User: What is the target, and where does the binder sit?

Model: It is a cytidine deaminase from Halosegnis, or possibly one domain of it. The binder, a nanobody, sits at a site made mostly of loops, with some helix and strand. Every structure and binding verdict here comes from computation, and none from experiment.

User: Here are the sequences, each numbered sequentially, with no antibody scheme.

Target: MDPETLLDRARDTLDDAYVPYSEYPVGAALETADGSVFVGCNIENANYSNALHAEEVAVAEAIKQGHTEFAQLAVVSARGDGVTPCGMCRQTLAEFAAESLPVYCGEGEAYAEYTLGELLPNSINRGMLE

Starting nanobody: EVQLVESGGGLVQAGDSLRLSCTASGRSISSYPMAWFRQAPGKEREFVSVISPSGKYTDYADSVRGRFSISADSAKNTVYLQMNSLKPEDTAVYYCAVIPPYGDGGFDDPAEVEHWGQGTQVTVSS

The predicted pose of the binder on its target:
């Protein structure tokens, strides 16, 4: 799937976000190796540390459906400001995906492209635990 | 560069009121959650209050709920903390903070604070 189509899937979830505290909707779309797409939006809690991030919601749905091999990720905020995955979300992605995983971060009508490795210079992965 | 400048601290008597101000530059307070923290001598910084970017939601530490009120004036890019019925245990340096909207921790976690102000001293004598 091309990056702009995947970003559109992420944008479609923004209106579903529950963000009364930050007022910062984020959407994510995760494509798995077989071409399936799983989406997520952030779900905040009064205790912000319990908030569920959009990327983790998308990962959780993919794993629950039996998909453990990821092809690419798109993430976007309602502000179109180039939001990147948080450190916890980057670490969650690293459990299932190589450092080469493409990550597209929506910025206006365009996007910035990263690899997971570029976003996680100090990540812990399964190779580091062996 | 983001700067936060607190003002309005001072020495007051128990039962008095005081209003703190935090003026931001380099960033709009209407785009980020803003918070107050405080640090008493020999203690860690603790959460006091938070306000959402629109001002629609506020929250408070239990120790100040009902006595303190947070507000914002986006035209002045300034956040306020109205402190009523002050107690000696409110004595601390008060810090204004910018909270990242998509960080790893809660708004009550000082490790999540993106930018700190310099602080303003509040001293409440009995």
């Amino acid at each position: 799937m091309d990056p702009e189509t995947l970003l559109d899937r992420a944008r479609d979830t923004l209106d579903d976000a529950y963000v009364p505290y930050s007022e910062y909707p984020v959407g994510a779309a995760l494509e798995t190796a077989d071409g399936s797409v799983f989406v997520g939006c952030n779900i905040e809690n009064a205790n912000y540390s319990n908030a569920l991030h959009a990327e983790e919601v998308a990962v959780a749905e993919a794993i629950k459906q039996g998909h453990t091999e990821f092809a690419q990720l798109a993430v976007v905020s309602a502000r179109g400001d180039g939001v990147t995955p948080c450190g916890m979300c980057r670490q969650t992605l690293a459990e299932f995906a190589a450092e080469s995983l493409p990550v597209y971060c929506g910025e206006g009508e365009a996007y910035a492209e990263y690899t997971l490795g570029e976003l996680l210079p100090n990540s812990i992965n399964r190779g580091m635990l062996e | 560069e983001v700067q936060l400048v607190e003002s309005g601290g001072g020495l007051v008597q128990a039962g008095d009121s005081l209003r703190l101000s935090c003026t931001a530059s380099g960033r709009s307070i209407s785009s980020y959650p803003m918070a107050w923290f405080r640090q008493a001598p020999g203690k860690e910084r603790e959460f006091v209050s938070v306000i959402s970017p629109s001002g629609k939601y506020t929250d408070y530490a239990d120790s100040v709920r009902g006595r303190f009120s947070i507000s914002a004036d986006s035209a002045k890019n300034t956040v306020y903390l109205q402190m009523n019925s002050l107690k000696p245990e409110d004595t601390a340096v008060y810090y204004c903070a910018v909270i990242p909207p998509y960080g790893d921790g809660g708004f009550d976690d000082p490790a999540e604070v993106e930018h700190w102000g310099q602080g303003t001293q509040v001293t409440v004598s009995s």

A mutant combines Y57F and Y102M. Binder Y57, in CDR2, touches target P20. Y102, in CDR3, nestles among target Y24, V26, N42, H53, E55 and V83, hydrogen bonding to E55 and the A54 backbone. What happens?

Model: Predicted binding is far weaker, with no reliable placement on the target. Both edits remove a hydroxyl, and methionine also gives up the ring, but their effects cannot be separated.

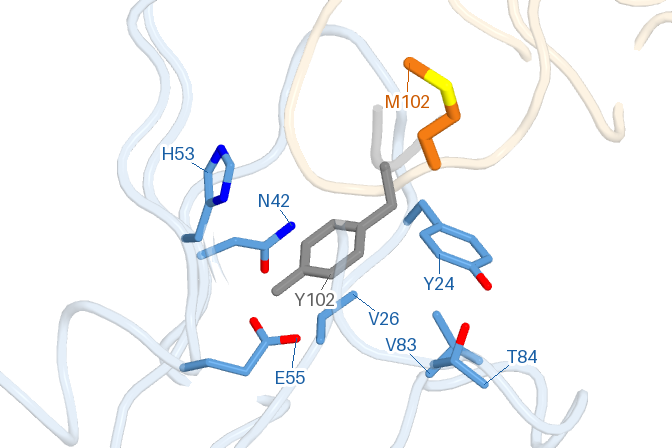
Y102M amid target Y24, H53, E55 and their neighbors, with the old side chain gray, the new one orange and target residues blue. Each close-up shows one of several predicted models, with close polar atoms joined by dashes; the discussion ignores those that don't recur across predictions.

User: What about S54G, G105D and D108G? Binder S54 hydrogen bonds to target E23 through side chain and backbone, G105 grazes target Y48 and S49, and D108 has no consistent contact.

Model: Predicted affinity falls sharply, and the complex is too uncertain to read. Losing serine's bond to E23 may contribute, as may altered CDR3 flexibility.

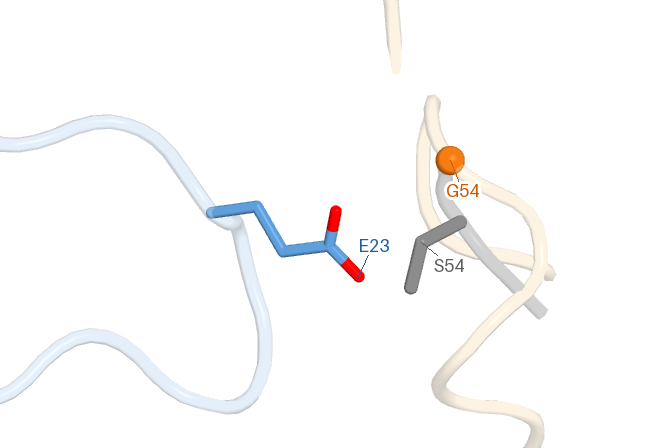
S54G beside target E23.

User: And P53R, Y57Q and D108E? Binder P53 rests against target S22 and E23, Y57 touches P20, and D108 has no regular partner.

Model: This mutant is strongly disfavored by the calculation and finds no dependable position. Replacing two rings with flexible chains could loosen CDR2, though no single edit can be blamed.

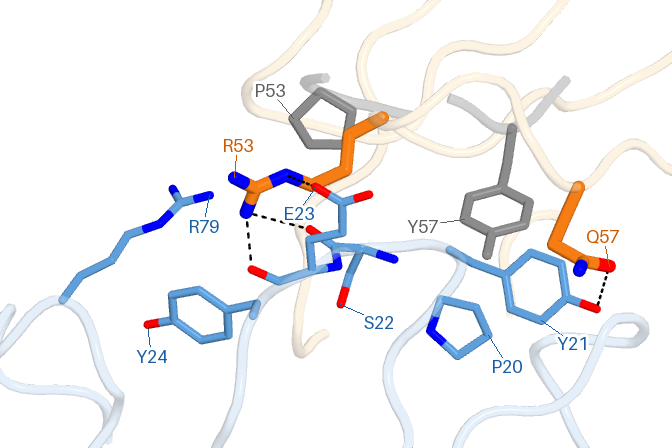
P53R and Y57Q near target P20 through Y24 and R79.

User: Binder S52 hydrogen bonds to target E23. How does S52K fare?

Model: It is predicted to bind much worse, again without a trustworthy arrangement. Lysine might seem a natural partner for glutamate, but it is probably too long for this spot.

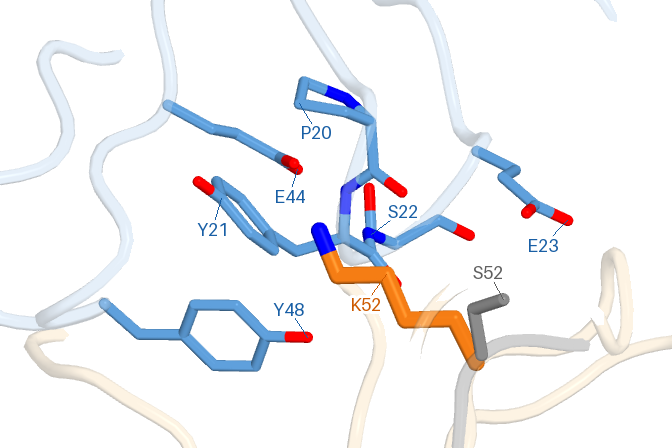
S52K, overlaid on the earlier design's pose, near target P20 through E23, E44 and Y48.

User: And S52N, replacing the same serine?

Model: Predicted affinity rises, making this the current lead. N52 trades the E23 bond for one to the target's P20 backbone and leans against Y21. Binder Y57 and D59 also gain hydrogen bonds to target Y48. A short amide seems to reach the backbone without crowding the loop.

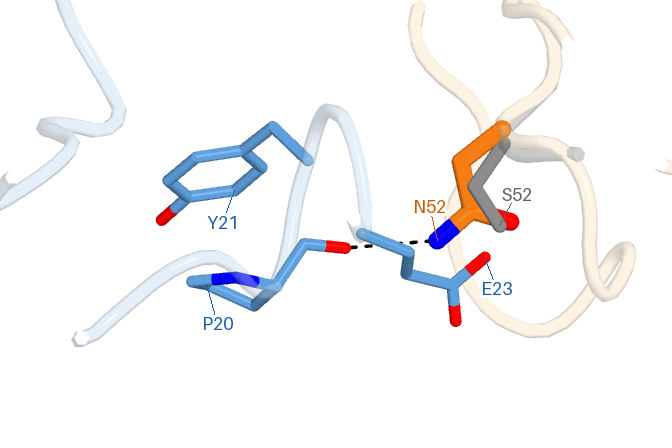
S52N with target P20, Y21 and E23.

User: What do Y57R and D104N do? Binder Y57 now touches target Y21 and Y48, bonding to the latter. D104 lies along target C86, G87 and M88, hydrogen bonding to the backbone of the last two.

Model: The pair is expected to hurt relative to the current lead. N104 keeps aspartate's contacts, while R57 touches P20 and bonds to Y21 but loses Y48. That loss is a plausible cause, although removing the charge at 104 could matter too.

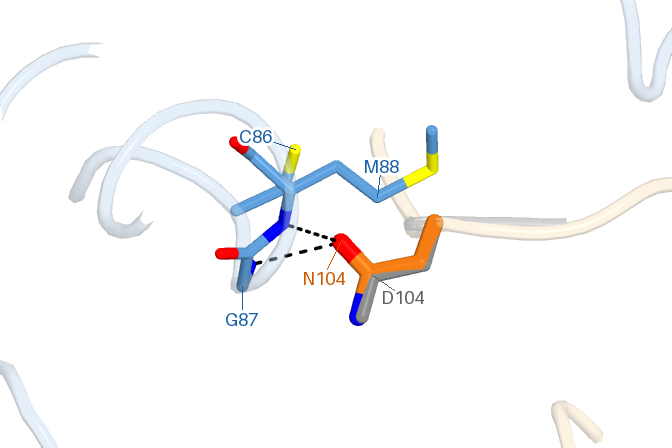
D104N beside target C86, G87 and M88.

User: Suppose Y102M comes with G106T. Binder Y102 fills its pocket around target H53 and E55, while G106 only brushes Y48 and S49.

Model: Predicted binding is much weaker. M102 retains only target Y24, with neither hydrogen bond. T106 settles against Y48 and S49, but binder Y57 and D59 lose Y48. Methionine probably cannot replace a hydroxyl-bearing ring, and threonine may add its own disturbance.

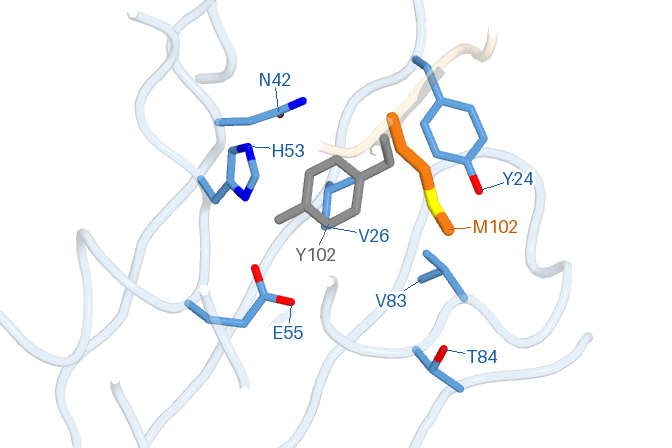
Y102M with target Y24, V26, N42, H53, E55, V83 and T84.

User: How about S31K and P100I? Binder S31, in CDR1, bonds through its backbone to target R79, and P100 has no lasting contact.

Model: This mutant is predicted to bind better and becomes the current lead. K31 keeps the backbone bond and also lies against R79, while I100 skims target Y24 and D81. Binder Y32 gains contact with Y24 and R79 and a hydrogen bond to D81, though Y57 loses Y48 and P53 loses S22. Recruiting Y32 may explain the gain, but either edit could be responsible.

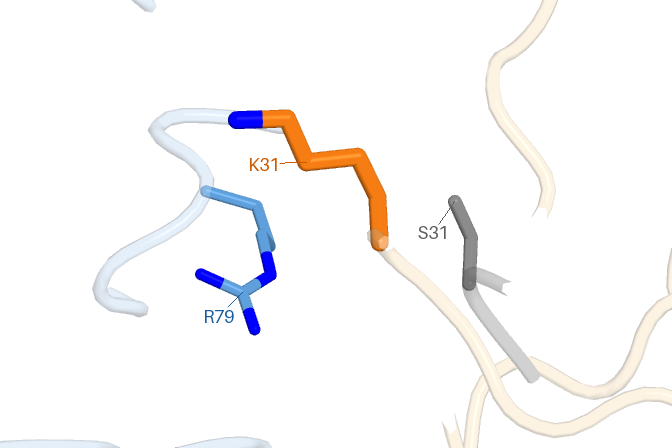
S31K next to target R79.

User: What if K31S accompanies D104E? Binder K31 has those R79 contacts, and D104 touches target C86 and G87 and bonds to the G87 and M88 backbone.

Model: Predicted affinity is about unchanged, so the current lead stays. S31 keeps only the backbone bond, and E104 reproduces aspartate's contacts. Unless the edits offset each other, neither lysine at 31 nor the acid's length at 104 seems critical.

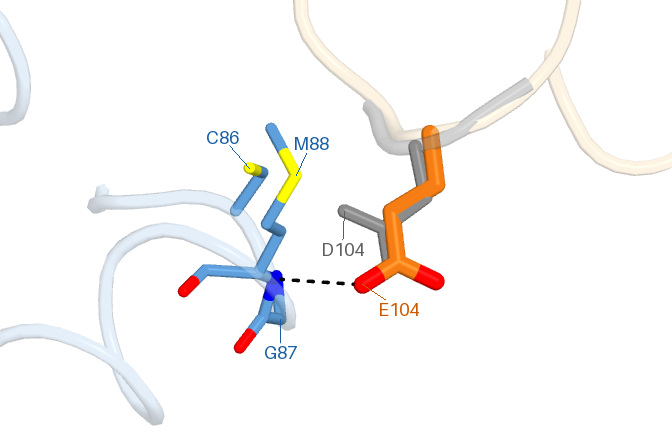
D104E with target C86, G87 and M88.

User: Take Y102S alone. The binder's tyrosine still spans its pocket, bonding to target E55 and the A54 backbone.

Model: It is disfavored by the calculation. S102 has only glancing contact with target H53, V83, T84 and C86, and neither bond survives, though binder D104 gains contact with M88. A hydroxyl apparently needs the ring to carry it deep enough.

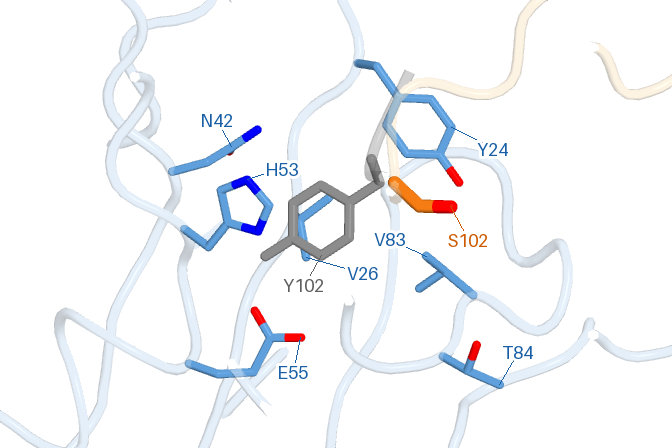
Y102S among target Y24, V26, N42, H53, E55, V83 and T84.

User: And N52T with F107N? Binder N52 now bonds to the backbone of target P20 and Y21, and F107 lies against target Y21, S22 and Y48.

Model: Predicted affinity falls a long way. T52 touches Y21 without either backbone bond, and N107 bonds to Y48 but leaves Y21 and S22. Binder Y32 also loses Y24 and D81. Despite some new contacts elsewhere, losing both the amide at 52 and the nonpolar bulk at 107 probably loosens the grip on this loop.

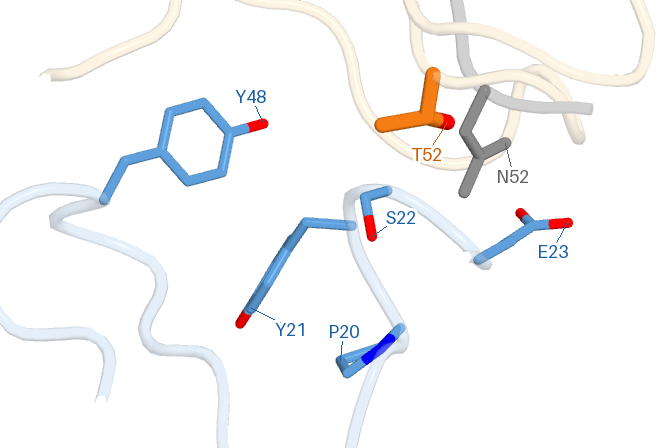
N52T near target P20 through E23 and Y48.

User: What does N52H do alone, in place of that backbone-bonded asparagine?

Model: It is expected to hurt greatly. H52 touches target Y21 and Y48 and bonds to Y48, but both backbone bonds vanish, and binder Y32 loses Y24, R79 and D81. The bulkier ring may shift the nanobody, at a cost that gains by binder P53, G103 and D104 do not repay.

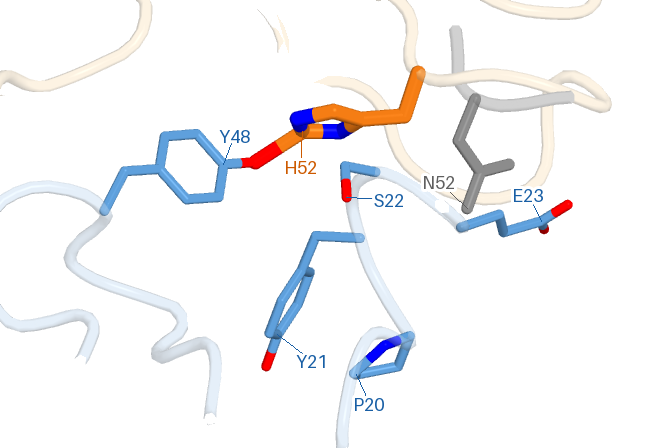
N52H alongside target P20 through E23 and Y48.

User: Consider I29V, D104G and F107M. Binder I29 has no stable contact, D104 bonds to the target's G87 and M88 backbone, and F107 covers Y21, S22 and Y48.

Model: Predicted binding is stronger, and this mutant becomes the current lead. V29 stays clear of the target, G104 drops both bonds and just brushes S49, H53 and C86, and M107 keeps phenylalanine's partners. Binder Y57 regains Y48 and N52 gains S22, while P101 loses a backbone bond to Y48. More pliable residues may let CDR3 settle, but no edit is isolated.

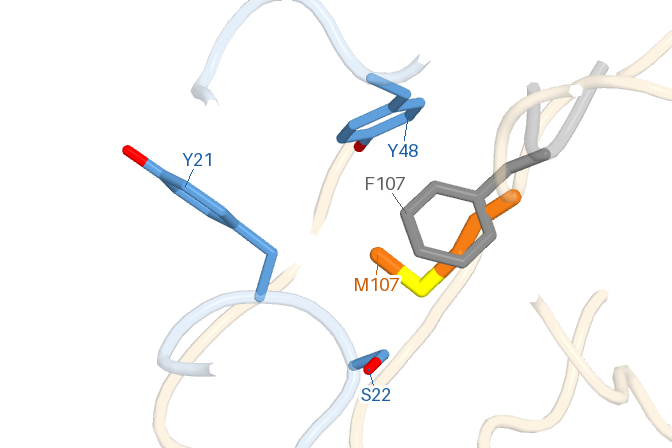
F107M against target Y21, S22 and Y48.

User: What about Y102G? Binder Y102 touches target V26, N42, H53, E55 and V83 and keeps both hydrogen bonds.

Model: It is predicted to bind worse than the current lead. G102 makes only faint contact with target H53 and C86, presumably leaving the pocket unfilled.

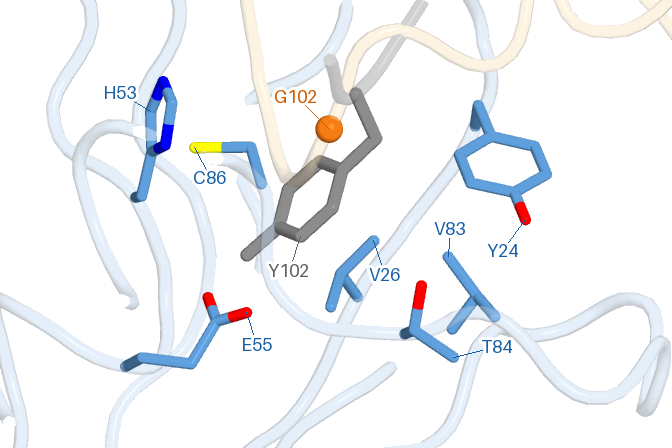
Y102G with target Y24, V26, H53, E55, V83, T84 and C86.

User: And P53N, S54N and D108E? Binder P53 touches target E23, S54 bonds to it, and D108 now rests against target Y48.

Model: The calculation heavily disfavors this mutant and yields no credible complex. Disturbing the CDR2 turn at E23 is a possible reason, but there are no contacts to confirm it.

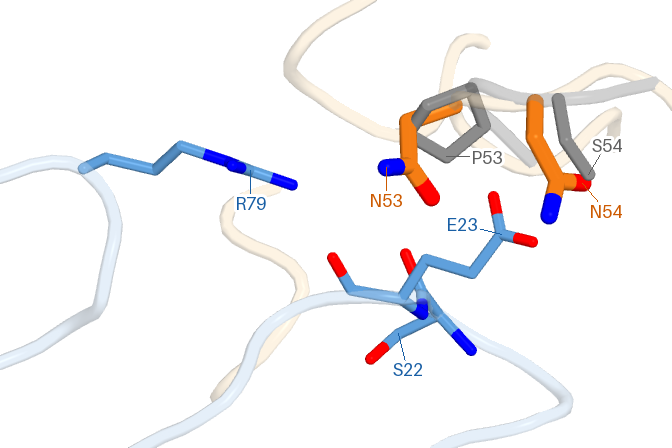
P53N and S54N, overlaid on the earlier design's pose, near target S22, E23 and R79.

User: Which design comes out best overall?

Model: The one carrying I29V, S31K, S52N, P100I, D104G and F107M. It is predicted to bind far better than the start, with a confidently modelled interface.

Final nanobody: EVQLVESGGGLVQAGDSLRLSCTASGRSVSKYPMAWFRQAPGKEREFVSVINPSGKYTDYADSVRGRFSISADSAKNTVYLQMNSLKPEDTAVYYCAVIIPYGGGGMDDPAEVEHWGQGTQVTVSS

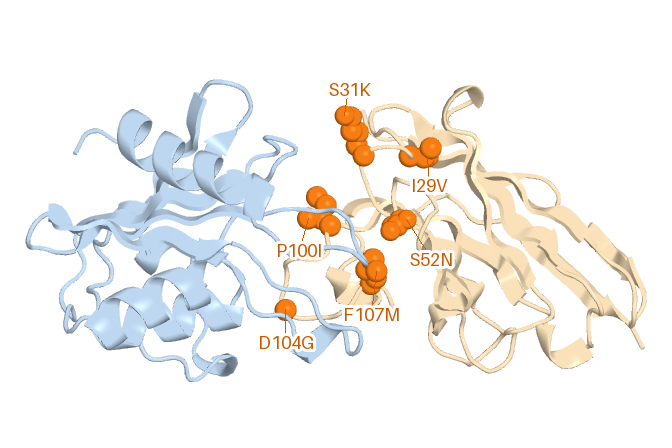
The final complex, with the target pale blue, the binder pale orange and side chains that differ from the start as orange spheres.

User: So what does this target want from a binder?

Model: The predictions most clearly favor two binder residues. Tyrosine at 102 fills the pocket around target H53 and bonds to E55 and the A54 backbone; serine and glycine fare worse there, as do both mutants with methionine. Asparagine at 52 bonds to the target's P20 and Y21 backbone, where serine does less well and the larger lysine and histidine are strongly disfavored.

With less certainty, since these edits come in groups, the predictions favor keeping binder P53 and S54 at target E23, Y57 at Y48, and a sizeable nonpolar side chain at 107 against Y21, S22 and Y48. Binder Y32 and D59, never edited, add bonds to target D81 and Y48, and I100 meets Y24. Positions 31 and 104 appear more forgiving. What the predictions warn against most is emptying the pocket at 102 or crowding the target loop at 52.